# A nanobody against a helical surface of shikimate kinase

The surface this nanobody covers is a helical patch on shikimate kinase from Clostridia bacterium BRH_c25, where hydrophobic side chains lie beside polar and charged ones. Every structure and outcome here is a computer prediction, untested by experiment.

Target sequence: MDNSSKNIVLIGMPGCGKTTIGRLLAEKLGRKFIDIDSLIEMKAGCTISELFRQGEEHFRNMETEAVFALEREAASVIAAGGGIVKRAANLESLKKNGIIVFIDRSVKDITGDIDASTRPLLVKGTDRLVQLYAERYDLYRKYSDFAIKNEGKIMEAVENISNILIQGQLGGDSN

Starting nanobody: DVQLQASGGGSVQAGGSLRLSCVASQNASLSLAAGWYRQVPGSQRERVALIIQDYPQYAGSVEGRFTISRDNAKNSIYLQMNNLKPEDSAVYYCRAFGSGSYWGQGTQVTVSS

Backbone model:
Amino acid sequence: MDNSSKNIVLIGMPGCGKTTIGRLLAEKLGRKFIDIDSLIEMKAGCTISELFRQGEEHFRNMETEAVFALEREAASVIAAGGGIVKRAANLESLKKNGIIVFIDRSVKDITGDIDASTRPLLVKGTDRLVQLYAERYDLYRKYSDFAIKNEGKIMEAVENISNILIQGQLGGDSN
Amino acid sequence: DVQLQASGGGSVQAGGSLRLSCVASQNASLSLAAGWYRQVPGSQRERVALIIQDYPQYAGSVEGRFTISRDNAKNSIYLQMNNLKPEDSAVYYCRAFGSGSYWGQGTQVTVSS
């Protein structure tokens, strides 16, 4: 009912700036910041990379469990992993008490900025990132309530999300 | 389902030019990401050029000589190859990135000294 109690959930490609933007947005709004990948690592006792070596399905199960554990969370900024959209149940759960914001950053800018060795799905270089983009872009658009472009100026992205949240209390199309 | 039709290969002397074309069927789109790859017998297929949204990227060995372009109205990509060298001889394949990875049949490029 009251949007001020809803979570703000950031989705997008690996390297789109979700964690950096999320921390700054949470600070600006005086809200708690939650990184789903960090929660998974804490529970597993190992890194995301190690979990992927044990099998992607195992990691996705842990990801979904972390998402369900957040259903009682309120008024938080949540950064979700790039593959969160691979299971509709994740987004259905996150939308129950959350506004989904897609951080749209071009593949060109991501490849110029990110350390691929820390992202399991990017270990195989540029072709893998392009394939992920082609597989997921429509899903990010489909599941998001709003989309924000990140053209490299992080504080502009933070301000744009803040402004959309104020205006989004009047209702809005995530188009 | 997805069909890519590559054409434009042929024989040329070193220093010459060729233009490759790749047309995708209506149920495939080259609008997000597509590219050209090449393969010499006995070697792995190597990336030559990509176009992602509107941004081309090139292998170092062809930068400055090759240009990738896209025509969304024709659902096509092209590879303009200038100043060809014998080491550019290979079978060239186009590729589309979508819900899966899709390849065209190859077109042979042969550059003689």
């Amino acid at each position: 009912m009251d949007n001020s109690s809803k979570n703000i959930v950031l989705i997008g490609m690996p390297g789109c700036g979700k964690t950096t933007i999320g921390r700054l947005l949470a600070e600006k709004l005086g809200r708690k910041f939650i990184d789903i990948d960090s929660l998974i690592e804490m529970k597993a006792g190992c890194t995301i990379s190690e979990l992927f070596r044990q099998g992607e399905e195992h990691f996705r199960n842990m990801e979904t469990e972390a998402v369900f554990a957040l259903e009682r969370e309120a008024a938080s900024v949540i950064a979700a992993g790039g593959g969160i959209v691979k299971r509709a149940a994740n987004l259905e759960s996150l939308k129950k008490n959350g506004i989904i914001v897609f951080i749209d950053r071009s593949v060109k800018d991501i490849t110029g900025d990110i350390d691929a060795s820390t992202r399991p799905l990017l270990v195989k270089g540029t072709d893998r990132l392009v394939q992920l983009y082609a597989e997921r872009y429509d899903l990010y658009r489909k599941y998001s309530d709003f989309a924000i472009k990140n053209e490299g100026k992080i504080m502009e992205a933070v301000e744009n999300i803040s402004n959309i949240l104020i205006q989004g209390q009047l209702g809005g199309d995530s188009n | 389902d997805v069909q890519l039709q590559a054409s434009g290969g042929g024989s040329v002397q070193a220093g010459g030019s060729l233009r490759l074309s790749c047309v995708a069927s209506q149920n495939a789109s080259l609008s997000l990401a597509a590219g050209w790859y090449r393969q010499v017998p006995g070697s792995q297929r190597e990336r030559v050029a990509l176009i992602i949204q509107d941004y081309p990227q090139y292998a170092g060995s062809v930068e400055g000589r090759f240009t990738i372009s896209r025509d969304n109205a024709k659902n096509s990509i092209y590879l303009q190859m200038n100043n060809l060298k014998p080491e550019d001889s290979a079978v060239y394949y186009c590729r589309a990135f979508g819900s899966g990875s899709y390849w065209g049949q190859g077109t042979q490029v042969t550059v003689s000294s």

Numbering runs sequentially along each chain, not by an antibody scheme. Among the residues discussed, those up to 100 are the binder's and those from 106 onward are the target's.

Initially, the binder's CDR1 and CDR2 loops meet V107, K108, V130 and Y133, while CDR3 lies over V130 and Q131. The target's D127 takes a hydrogen bond from framework Y37 and salt bridges from framework R47 and CDR3's R95.

## The loops around K108, Q131 and Y133

The first candidate combines Y55→W in CDR2 with G98→D in CDR3. Y55 rests on K108, and G98's backbone hydrogen-bonds to Q131. Modeling suggests that the binder loses affinity, so the starting design remains the current lead. No reliable pose emerges to show which change is responsible.

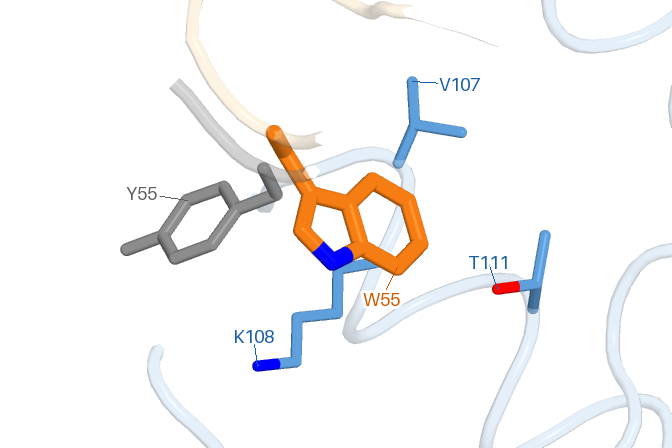
Y55→W near V107, K108 and T111, with the old side chain gray, the new one orange and target residues blue. These views use one predicted model apiece and draw its polar contacts as dashes; the text goes by what most predictions agree on, which may be fewer bonds.

Next come A28→V in CDR1, Q53→H in CDR2 and S99→K in CDR3. A28 has no stable contact, Q53 packs against and hydrogen-bonds to Y133, and S99 grazes Q131 and E135. The changes seem to help predicted binding, and all are kept. H53 retains the hydrogen bond and packs against Y137, although L32 leaves Y133. V28 and K99 add no contacts, so histidine's ring is a plausible but unproven contributor.

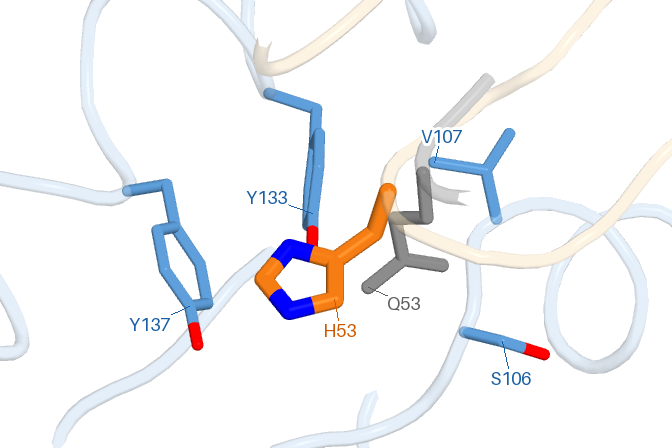
Q53→H near the target's Y133 and Y137.

L32→T alters a CDR1 residue lying against A134 and Y137, and I52→K a CDR2 residue lying against V107, V130 and Y133. Compared with the current lead, the pair produces much looser predicted binding, with no dependable pose. Polar and charged groups probably suit this hydrophobic patch poorly, since burying them means stripping away water.

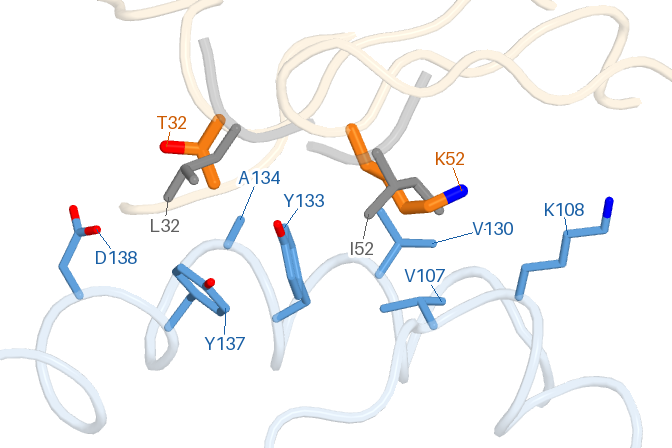
I52→K and L32→T near the target's V107, V130, Y133 and Y137.

H53→L replaces the ring contacting Y133 and Y137, while G100→R replaces a CDR3 glycine that brushes Q131. The model suggests a loss of affinity. R100 still only brushes Q131, and L53 hardly reaches Y133, so the lost hydrogen bond and ring packing are the likely cost.

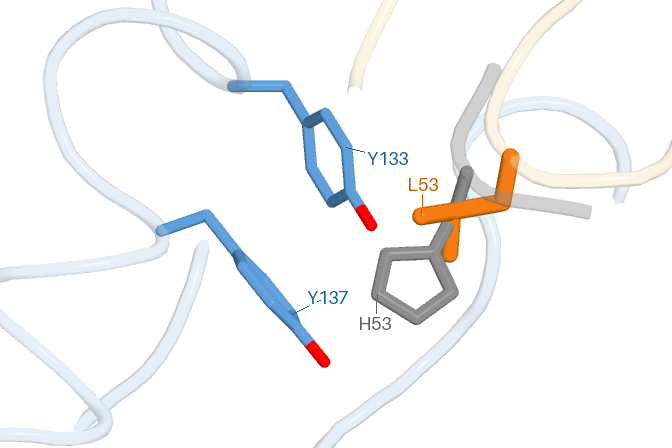
H53→L beside the target's Y133 and Y137.

In CDR3, F97→W enlarges the ring on V130 and Q131, and G98→L replaces the glycine bonded to Q131. These changes seem to hurt modeled binding. W97 keeps the same partners, but L98 merely skims Q131 and A134. Losing the backbone hydrogen bond may explain the decline.

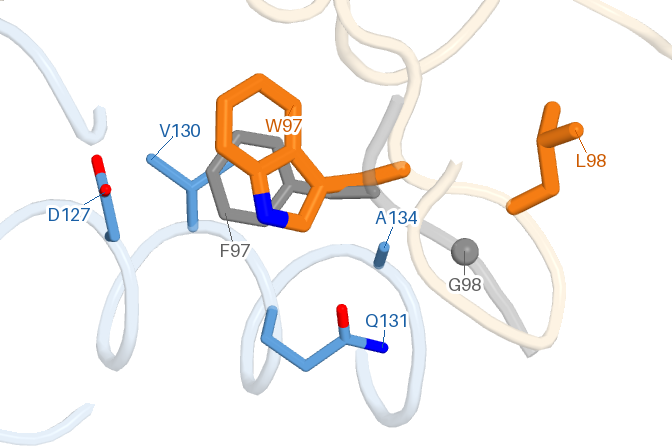
F97→W and G98→L near the target's V130, Q131 and A134.

## The hydrophobic patch from V107 to Y137

Another candidate pairs L32→I with Y55→W. In the current lead, L32 touches A134 and Y137, while Y55 has no lasting contact. The pair produces tighter predicted binding and is carried forward. I32 adds Y133, and W55 lies against V107 and K108. The pose also shifts, bringing binder L50 against L121 and letting R47 hydrogen-bond to that residue's backbone. Broader packing probably helps, though neither change can be credited alone.

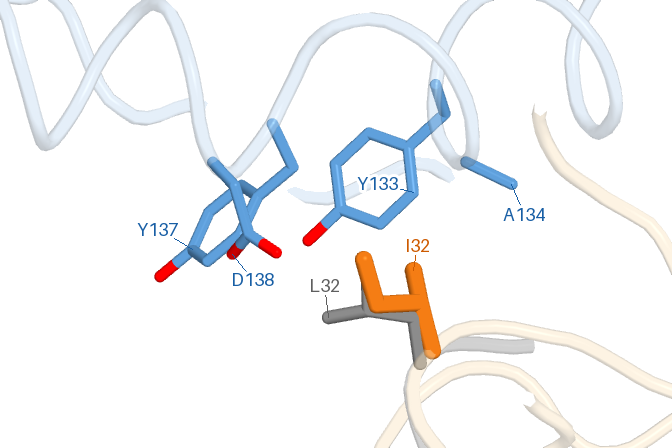
L32→I beside the target's Y133, A134 and Y137.

I52→V, H53→P and Q57→L all fall in CDR2. I52 contacts V107, V130 and Y133, H53 contacts Y133 and Y137, and Q57 contacts P120 and L121. Modeling suggests that affinity falls. V52 keeps only V130, P53 keeps only Y133, and L57 just grazes T126. Proline's rigid backbone may disturb packing along the loop.

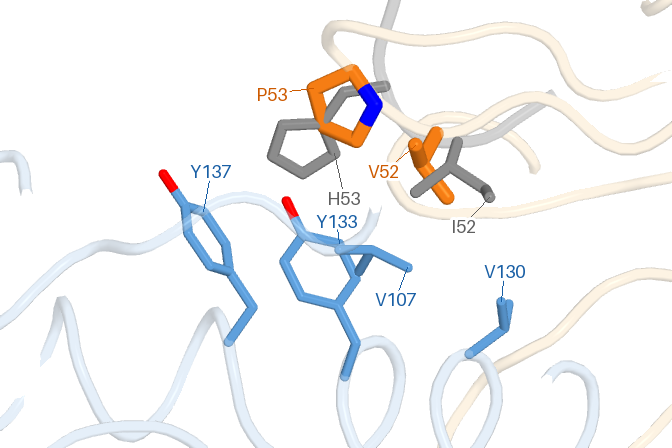
I52→V and H53→P near the target's V107, V130, Y133 and Y137.

I52→V returns alongside L30→M in CDR1. I52 has the same three partners, and L30 has no steady one. This combination seems to help predicted binding and becomes the current lead. V52 keeps all three partners, M30 gains none, and L50 loses L121. Valine evidently fits, but the contacts do not explain the gain.

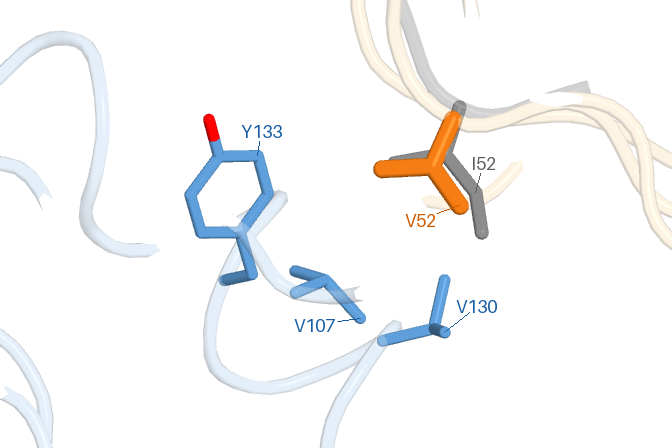
I52→V among the target's V107, V130 and Y133.

## Around D127, V130 and Q131

The next candidate carries V52→L, R95→Y and G100→E. V52 sits in the hydrophobic patch, R95 forms a salt bridge with D127, and G100 brushes Q131. Against the current lead, predicted binding is far looser, with no trustworthy pose. Removing a positive partner for D127 while adding negative charge could be costly, as could leucine's different shape.

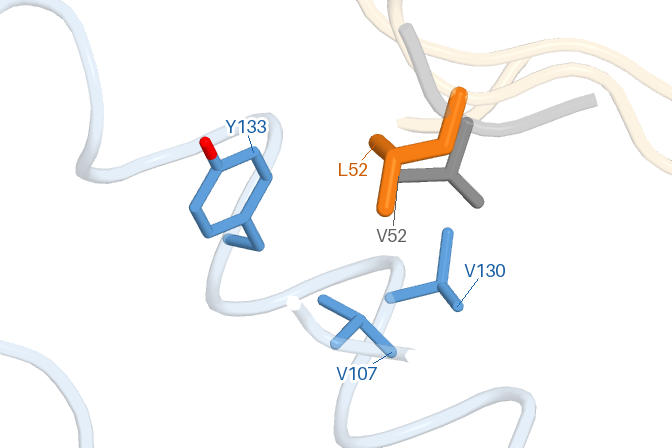
V52→L among the target's V107, V130 and Y133.

P56→K and Q57→L in CDR2 accompany G98→D. P56 has no stable contact, Q57 now only grazes T126, and G98 bonds to Q131. Modeling suggests that the binder gains affinity, and all three changes stay. Their contacts are unaltered, but R47 gains a hydrogen bond to the backbone of V123, so the benefit may be indirect. Two of these changes appeared in rejected candidates, a reminder that a group's outcome does not judge each member.

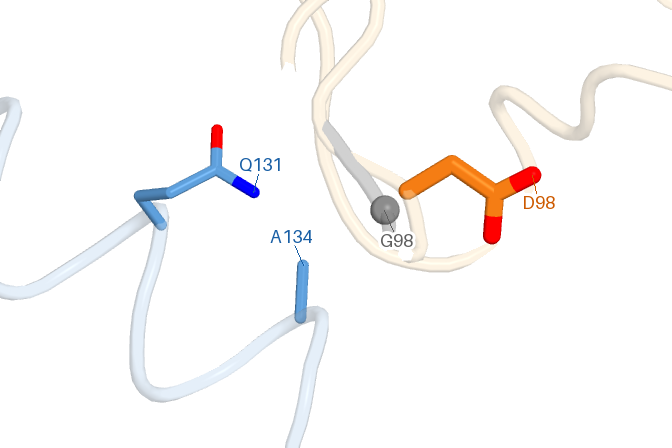
G98→D beside the target's Q131 and A134.

H53→P removes the histidine that bonds to Y133 and packs against both tyrosines, while D98→A alters a residue bonded to Q131. The changes seem to hurt computed affinity. A98 keeps the backbone bond, but P53 retains only packing against Y133. I32 also loses Y137, and V52 loses V107 and Y133, again suggesting that proline unsettles its neighbors.

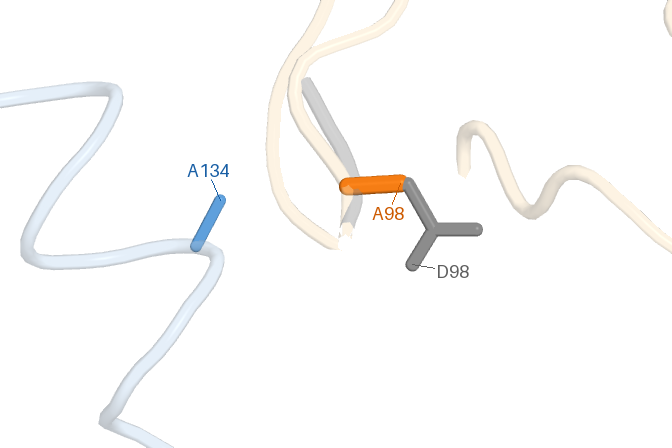
D98→A beside the target's A134.

In CDR2, L50→Y enlarges a residue that skims T126 and V130, and W55→F shrinks the ring on V107 and K108. Together they produce much looser predicted binding than the current lead. Y50 packs against T126 and V130 and hydrogen-bonds to D127, while F55 moves to S106. Lost tryptophan packing may outweigh the new contacts, or tyrosine may crowd the region around D127.

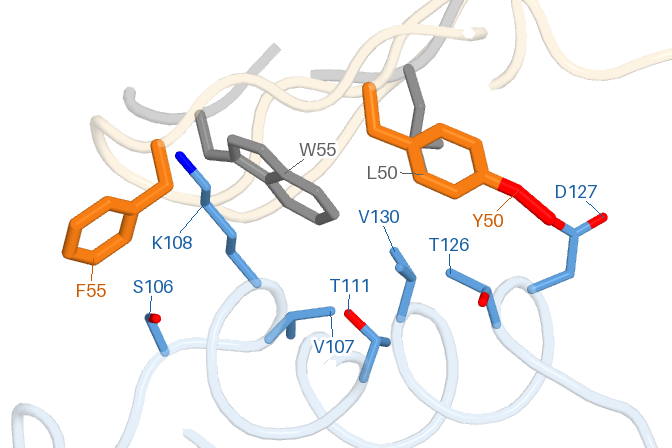
L50→Y and W55→F near the target's S106, V107, K108, T126, D127 and V130.

V52→I restores isoleucine against V107, V130 and Y133, while F97→D replaces the ring covering V130 and Q131. The model suggests a large loss of affinity and finds no reliable pose. Earlier leads carried I52, so suspicion falls on D97, which would put a charge against hydrophobic V130.

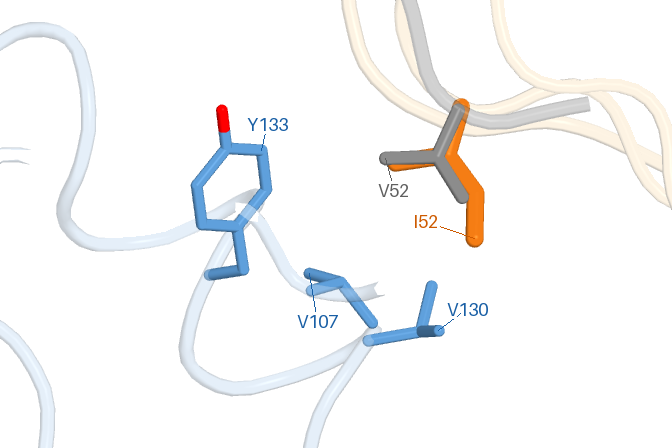
V52→I among the target's V107, V130 and Y133.

## The flanks near Y137 and K108

I32→R comes with R95→K and F97→H. I32 contacts Y133, A134 and Y137, R95 pairs with D127, and F97 covers V130 and Q131. The changes seem to hurt predicted binding badly. R32 and H97 keep their packing, adding a salt bridge to D138 and a hydrogen bond to Q131, respectively. However, K95 scarcely reaches D127, and H53 loses both tyrosines. The new polar contacts apparently cannot repay those losses.

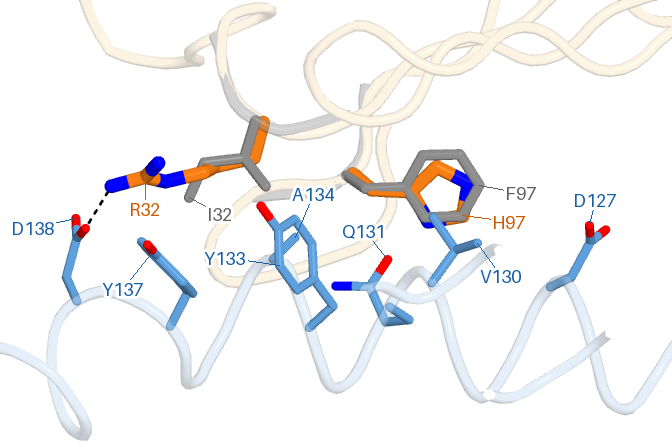
I32→R and F97→H near the target's V130, Q131, Y137 and D138.

A33→I enlarges a CDR1 residue that grazes V130, and W55→L removes the ring on V107 and K108. Relative to the current lead, modeled binding is far looser, and the pose is uncertain. Crowding at position 33 and reduced packing at 55 are both plausible causes.

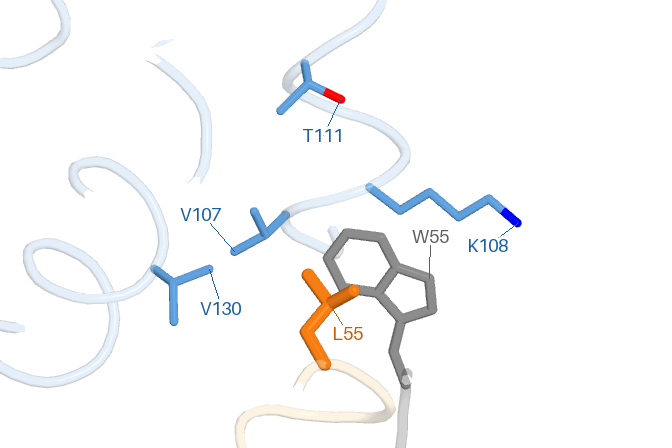
W55→L near the target's V107, K108 and T111.

I32→N and L57→S make two hydrophobic residues polar. I32 lies against Y133, A134 and Y137, while L57 brushes T126. Modeling suggests that the binder loses affinity. N32 holds only A134 and S57 has no steady partner, so lost packing against the tyrosines is the likelier cause.

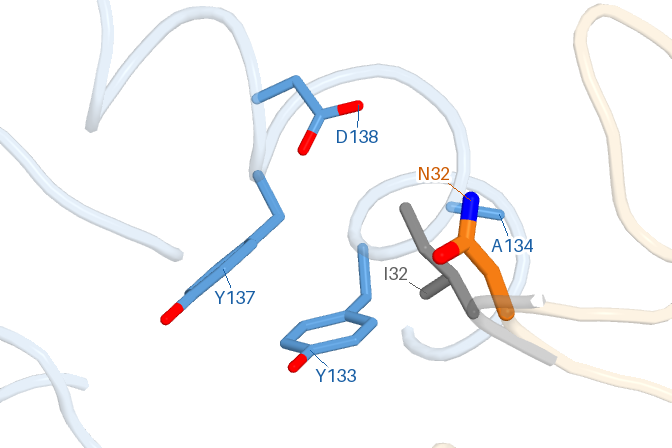
I32→N beside the target's Y133, A134 and Y137.

## The interface as a whole

The best design carries A28→V, L30→M, L32→I, I52→V, Q53→H, Y55→W, P56→K, Q57→L, G98→D and S99→K. It is predicted to bind far better than the start, with a confidently modeled interface.

Final nanobody: DVQLQASGGGSVQAGGSLRLSCVASQNVSMSIAAGWYRQVPGSQRERVALIVHDWKLYAGSVEGRFTISRDNAKNSIYLQMNNLKPEDSAVYYCRAFDKGSYWGQGTQVTVSS

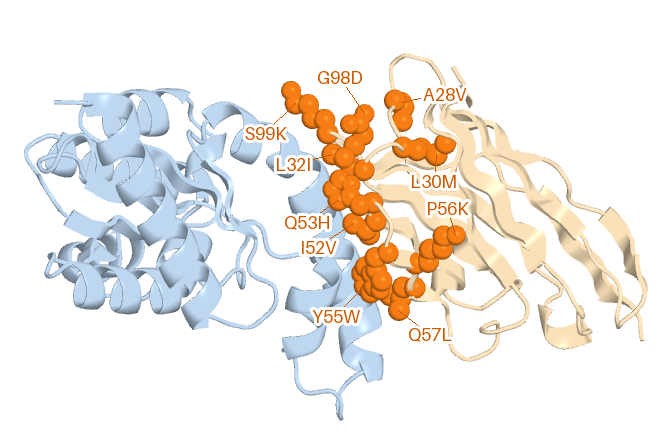
The final complex, with the target pale blue, the binder pale orange and side chains that differ from the start as orange spheres.

The predictions favor hydrophobic cover across the target's V107, V130, Y133 and Y137, with isoleucine at binder position 32, valine or isoleucine at 52, and phenylalanine at 97. They also favor tryptophan at 55 over V107 and K108, and histidine at 53, which offers the tyrosines both a ring and a hydrogen bond. On the polar side, the favored design surrounds D127 with Y37, R47 and R95, although the first two are never varied. Positions 98 and 100 hold Q131 through their backbones, so their side chains should leave those bonds intact.

The predictions disfavor polar or charged residues at 32, 52 and 97, proline or leucine at 53, phenylalanine or leucine at 55, and replacement of R95. Extra bulk at 33 or 50 is also suspect. Because every candidate combines changes, each of these preferences remains an inference.